The starting design is a 77-residue minibinder set against a cupin from Actinomycetes. Its third strand pairs with a strand of the target, while its helix rests against a nearby target loop. Every structure here is predicted and every verdict on binding is calculated from those structures, so nothing has been measured.

The target, which may be one domain of the full protein: MQDIKRVRVVVTGDRDGRSYISSDAPALGALVQPGRPTALTDVWHVAGVPADPTDSGEPPTDRPFTLAPPASGIVFRVVQFDPVSADEIAAMDGREIFAAMNASADHVGGETSPFMHRTRSLDFGLVLEGSLTMLLDDDVTEVSAGDIIIQRATSHAWENRGSQRALVAFVLVSAM

The starting binder: MSDAKAKFIAELREDDDGNEYYELTAEITFADGTVLVLYFPPVPYVEDLEEGEIEFEDLPEESQELIERVIRAYGRR

Predicted starting complex, target first:
Amino acid sequence: MQDIKRVRVVVTGDRDGRSYISSDAPALGALVQPGRPTALTDVWHVAGVPADPTDSGEPPTDRPFTLAPPASGIVFRVVQFDPVSADEIAAMDGREIFAAMNASADHVGGETSPFMHRTRSLDFGLVLEGSLTMLLDDDVTEVSAGDIIIQRATSHAWENRGSQRALVAFVLVSAM
Amino acid sequence: MSDAKAKFIAELREDDDGNEYYELTAEITFADGTVLVLYFPPVPYVEDLEEGEIEFEDLPEESQELIERVIRAYGRR
Repeated sequence: MQDIKRVRVVVTGDRDGRSYISSDAPALGALVQPGRPTALTDVWHVAGVPADPTDSGEPPTDRPFTLAPPASGIVFRVVQFDPVSADEIAAMDGREIFAAMNASADHVGGETSPFMHRTRSLDFGLVLEGSLTMLLDDDVTEVSAGDIIIQRATSHAWENRGSQRALVAFVLVSAM
Repeated sequence: MSDAKAKFIAELREDDDGNEYYELTAEITFADGTVLVLYFPPVPYVEDLEEGEIEFEDLPEESQELIERVIRAYGRR
């Protein structure tokens, strides 16, 4: 097990018209991909938009992890990408990795990267720490702490070919 | 639980006031190699609990119930 970031989550509430902290705790848990040093920590789920702020957004514990957001909803997730060499990537099974997230239908794969995938979502990414390579069909770029990504339901992959972990906050908004 | 292997960990910590407590973690490995790491509410220091790997029965009842629910949910996928 790598040193997975315990993501502190502070949740506010309303009690008789007054604001307070209803929860201040680490996010419940993280899913580590099989054979890849990548950990996904769901922070909050929104069942639908417009959101009801009085609904609990705690990630469910009565069903397995899914990559895509709730239908007509949102998932807020922090992902840790630990470094992986090109030789290690070549040995990984992208189909198996995405199947473990109930995301076989989202997996594209191919020559660009075994991790190419696409969800029907508009994704907002904020790099919190480190650097990460984003691979698209026609372009490759590196993003670093403080950079913002807008993923418009396009095929993409993330690879950390550096020397330090990367942390990215993602908000995935379900799309048509 | 026959399709999963689990490891439970207690880590000793100190709060800002100097009070000792344990952070509790479960690492659940499924047959397909997926690992689920769960973070439980901390528990106050107790002399009988040792830092490091602990037994399932050393966890609070609520944590035990959560682990069983999660393992059952993953068995359905």

Along the paired strand, binder V35, V37 and Y39 form backbone hydrogen bonds with target V32, A30 and L28, respectively, and binder T34 and L36 lean on target L31. From the second strand, binder E23 makes a salt bridge with target R6. The binder's helix and tail, through L66, R69, A73, Y74 and R77, cover the target loop from T61 to F65.

Each mutant is built from the best design so far, the incumbent, and compared with it. All replacements are in the binder.

The first mutant combines E23->P with Y74->K, and it ranks about level with the starting design. Proline gives up the salt bridge to target R6. Lysine finds no lasting partner, whereas the tyrosine lay against target L31 and P64 and hydrogen-bonded to the backbone of target F65. Binder R77 also leaves target P64, while binder V70 meets target T61. The contacts do not explain why these losses cost so little, and neither replacement is kept.

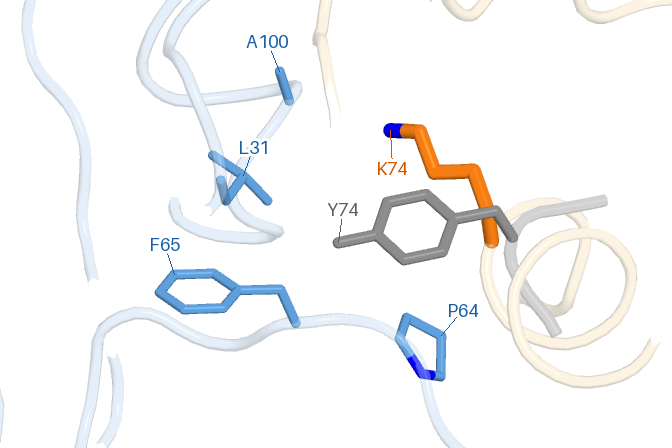
The Y74->K replacement, with the old side chain in gray, the new one in orange, and target L31, P64, F65 and A100 in blue. Throughout, dashed lines are the polar contacts of just the one model drawn; the text goes by what most predictions agree on, which may be fewer bonds.

With V37->W, the design comes out far behind in the prediction. The backbone hydrogen bond to target A30 survives, and the tryptophan adds a contact with target I4. Valine is compact and branched at its beta carbon, a shape that suits strands, so a plausible reading is that the large indole ring fits poorly where the two chains pair.

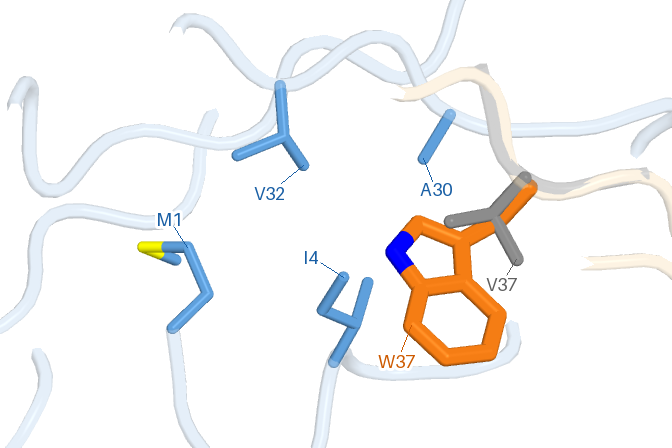
Binder V37->W beside target M1, I4, A30 and V32.

Y39->H ranks higher and becomes the incumbent. The tyrosine rested on target R6 and G29, whereas histidine sits against target I4, R6 and P26 and preserves the backbone bond to target L28. Elsewhere, the backbones of binder L24 and F40 gain hydrogen bonds to target R6, and binder V37 reaches target I4. The smaller ring may let this end of the strand settle more snugly.

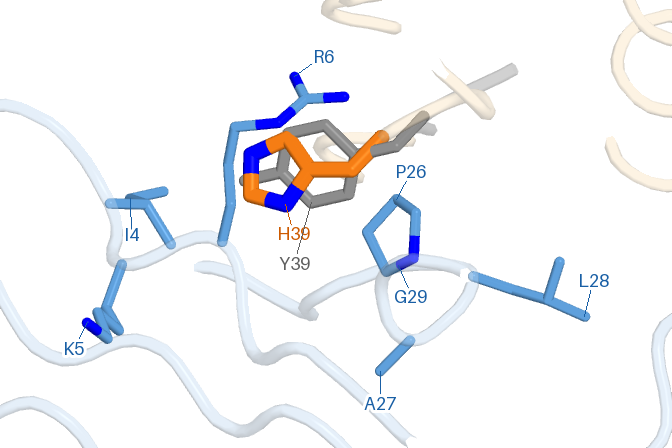
Binder Y39->H among target I4, R6, P26, L28 and G29.

Building on H39, a mutant carrying L24->N and D32->P is disfavored by the calculation. Binder position 24 still bonds to target R6 through its backbone, and loop position 32 loses only a glancing contact with target E96. With so little changed at the interface, the cost may lie in the binder's own fold, through a lost hydrophobic side chain or a stiffened loop. The two effects cannot be separated.

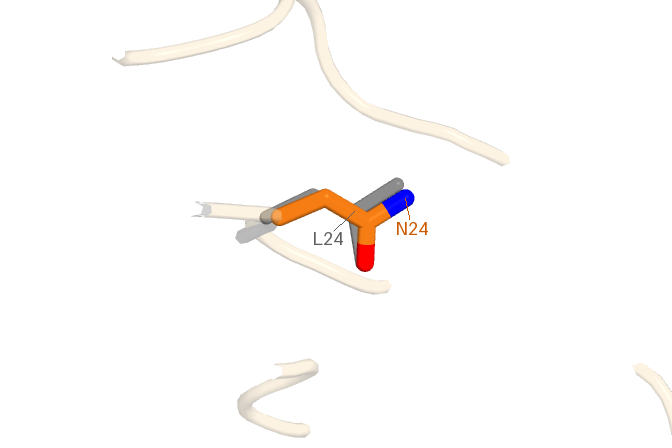
Binder L24->N, with no target residue near enough to be drawn.

Pairing V35->I with P41->S leaves the ranking essentially unchanged, so the incumbent stays. Like valine, isoleucine lies against target V32 and bonds to its backbone. Serine grazes target A25 and P26 much as proline did. Binder F40 picks up a contact with target L28, without evident benefit.

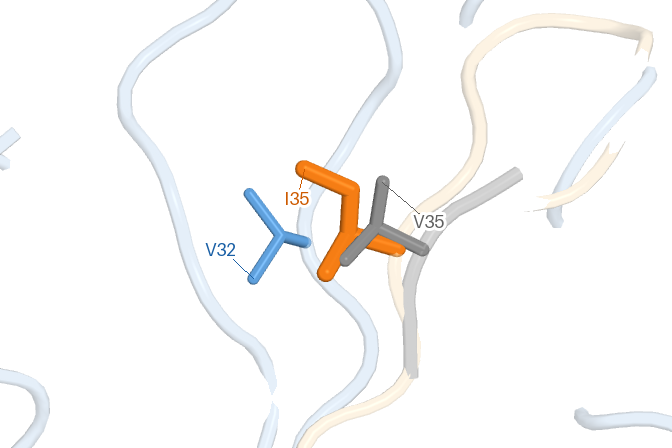
Binder V35->I next to target V32.

The replacement L38->V, in the paired strand, ranks far lower. Both leucine and valine only brush target L28 and G29, so the contacts offer no explanation. Perhaps the longer leucine supports packing within the binder that holds the strand in place. A residue can matter greatly while doing little directly to the target.

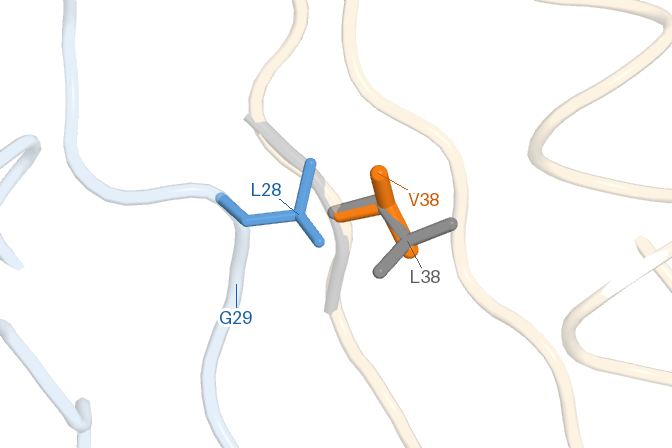
Binder L38->V near target L28 and G29.

The calculation strongly disfavors F40->E, in the loop just past that strand. The backbone hydrogen bond from this position to target R6 disappears, as does the bond from binder Y74 to target F65. A glutamate might seem a natural partner for the arginine, yet it hardly reaches it. The phenyl ring probably helps position the loop, a job that a charged side chain would do badly.

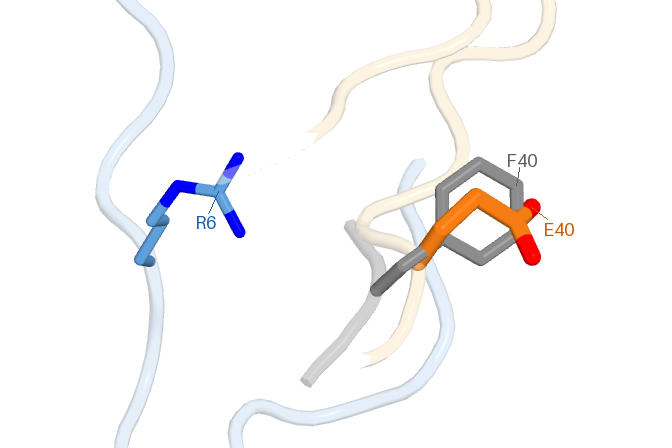
Binder F40->E shown with target R6.

Together, E23->K and R76->D fall far behind the incumbent in the prediction. Lysine still lies against target R6, but the salt bridge gives way to two positive charges side by side. Aspartate loses the faint contact that binder R76 had with target D62 and puts an acid near an acidic residue. Binder H39 also slips off target I4. Repulsion could contribute at both sites, though this mutant cannot apportion the loss.

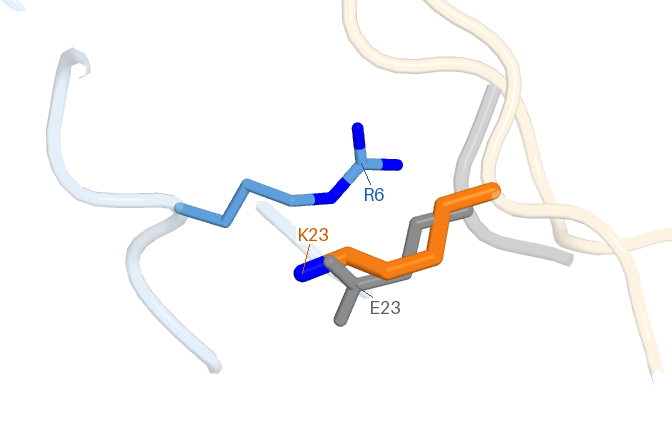
Binder E23->K alongside target R6.

On its own, E23->R ranks lower. Again a positive side chain sits close to target R6 in place of the salt bridge, and a gained contact between binder Y74 and target L31 does not compensate. Since the mutant containing E23->P lost the bridge and held level, adding a like charge may matter more than removing the attraction.

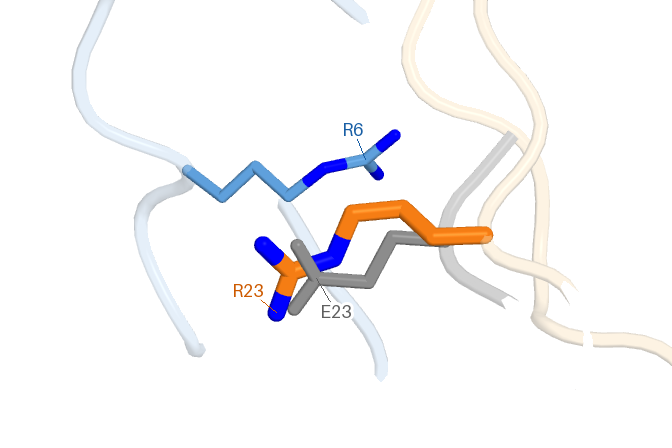
Binder E23->R beside target R6.

In the helix, A73->Q comes out behind in the prediction. Alanine fits against target D62 and R63, while glutamine retains only the first of these. Binder R69 loses its hydrogen bond to target T61, and binder Y74 loses its hold on target P64 and F65. A flexible polar side chain seems to disturb how the helix seats on the target loop.

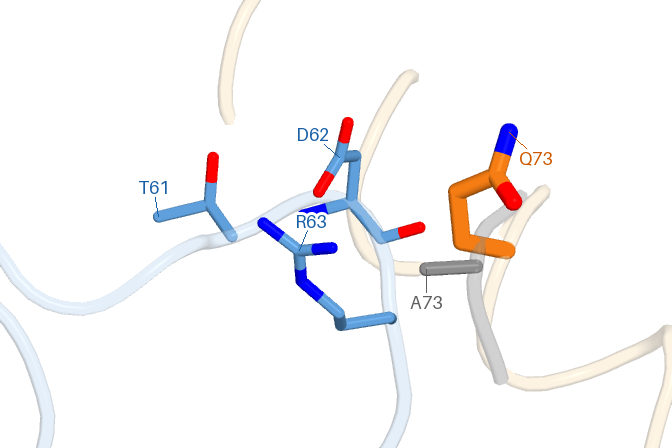
Binder A73->Q facing target T61, D62 and R63.

A73->E, at the same position, is also disfavored. Glutamate touches target D62 but gives up target R63, despite their opposite charges, and the bond from binder Y74 to target F65 is again missing. Repulsion from target D62 is possible, but neutral glutamine also ranks lower, which suggests that a long polar side chain is the shared problem.

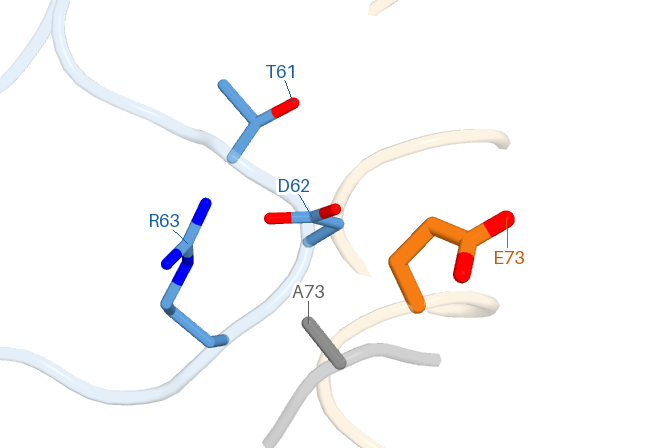
Binder A73->E with target T61, D62 and R63.

At the binder's C-terminus, R77->Y is predicted to bind more weakly. Arginine and tyrosine both rest on target P64, so the contacts leave the result unexplained. One possibility is that a flexible, positive side chain better suits a loop that carries the acidic target D62.

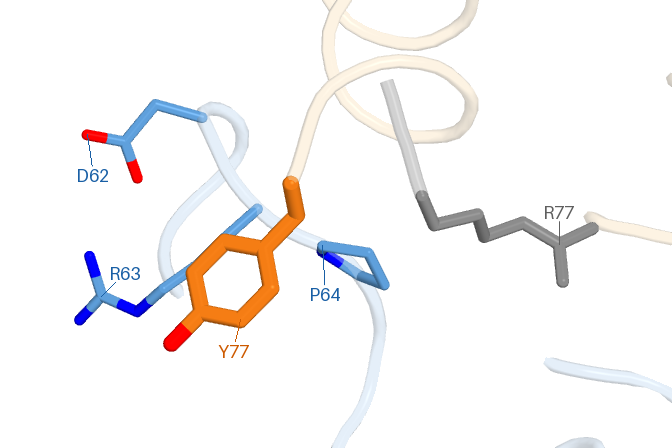
Binder R77->Y near target D62, R63 and P64, with the old binder superimposed on the new pose.

A mutant with both E23->R and L66->M ranks below the incumbent. Methionine covers target L28 and T61 just as leucine did, and binder F40 and V70 gain contacts with those two residues, respectively. Meanwhile, arginine puts a like charge next to target R6, which loses its bond to the backbone of binder L24. E23->R ranks lower alone and may account for this drop, with methionine providing no rescue.

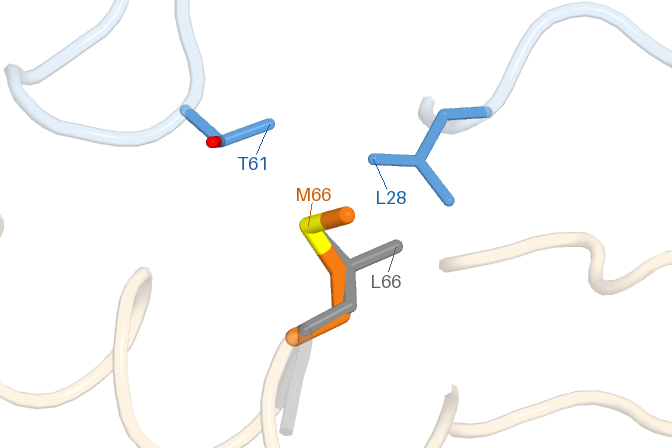
Binder L66->M against target L28 and T61.

The combination of L36->I and L66->I comes out ahead in the prediction, and both join H39 in the new incumbent. Binder position 36 stays on target L31, while position 66 keeps target L28 and lets go of target T61. Binder L38 and F40 now close in on target L28, although binder L24 loses its backbone bond to target R6. Better hydrophobic packing around target L28 could explain the gain, as could isoleucine's preference for strands at position 36. Neither replacement can be credited alone.

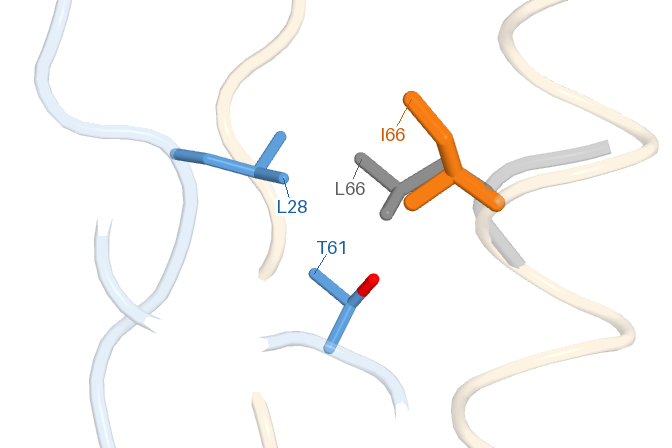
Binder L66->I shown with target L28 and T61.

In this background, H39->Y restores the original tyrosine and ranks lower. The backbone bond to target L28 and the contact with target R6 remain, but the ring no longer meets target I4 or P26. Binder F40 loses its bond to target R6, and binder I66 parts from target L28. Histidine stays, having now been favored in two backgrounds, apparently because of how it fits this corner of the target.

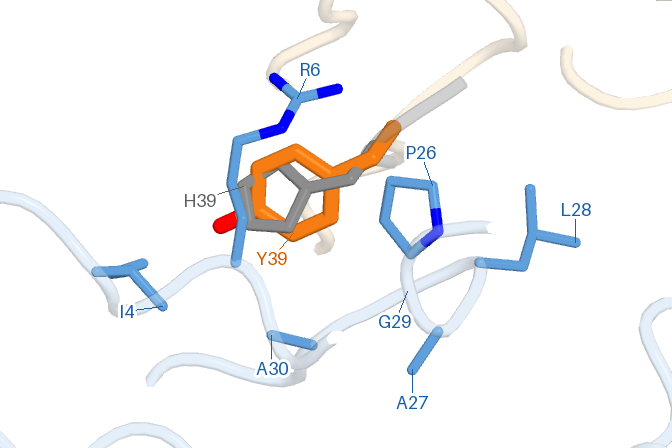
Binder H39->Y amid target I4, R6 and the stretch from P26 to A30.

Combining V35->I with A73->I gives roughly a tie in the calculation, and neither is adopted. Binder position 35 keeps its usual contacts with target V32. Isoleucine at 73 retains target D62 and R63 and extends to target P64. Binder R77 moves from target P64 to target A100, and binder R76 loses a hydrogen bond to the backbone of target D62. A larger residue can evidently fit at 73, at least in this pairing, so size alone is unlikely to explain the glutamine and glutamate results.

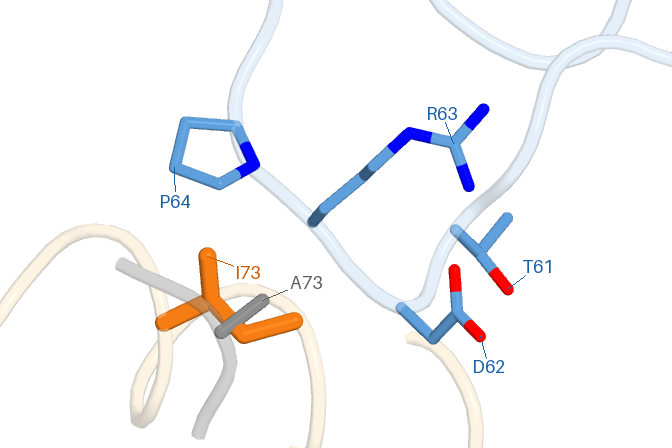
Binder A73->I beside target T61, D62, R63 and P64.

The best design overall carries L36->I, Y39->H and L66->I. It ranks far above the starting design, and its interface is predicted with confidence.

Its sequence: MSDAKAKFIAELREDDDGNEYYELTAEITFADGTVIVLHFPPVPYVEDLEEGEIEFEDLPEESQEIIERVIRAYGRR

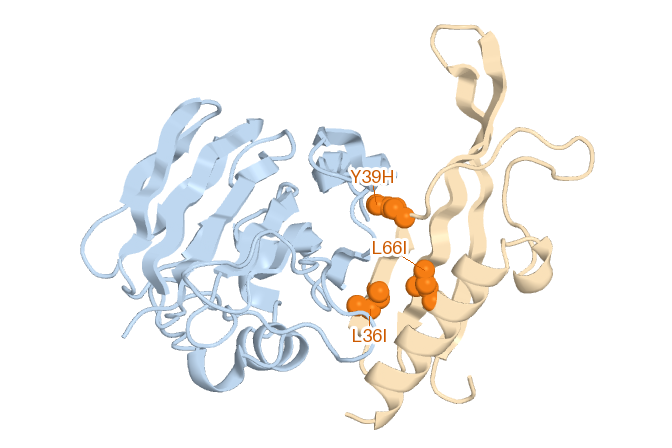
The whole final complex, with the target in pale blue, the binder in pale orange, and the side chains that differ from the start as orange spheres.

For this target, the predictions favor a binder strand whose backbone pairs with target L28, A30 and V32. Compact, branched side chains suit it: valine or isoleucine at binder position 35, isoleucine at 36 against target L31, and valine at 37, where tryptophan is strongly disfavored. At binder position 39 they prefer histidine to tyrosine, nestled against target I4, R6 and P26. Binder L38, F40 and I66 form a hydrophobic cluster around target L28, and shortening the first to valine or turning the second into glutamate carries a large predicted cost.

Near target R6, the predictions favor glutamate over a positive residue at binder position 23, accompanied in the best design by hydrogen bonds from binder T25 and the F40 backbone. Along the target loop from T61 to F65, binder R69, V70, Y74 and R76 supply packing and hydrogen bonds, and arginine is preferred to tyrosine at binder position 77. Binder position 73 is best kept nonpolar in these predictions, with alanine sufficient, isoleucine apparently tolerated, and glutamine and glutamate to be avoided.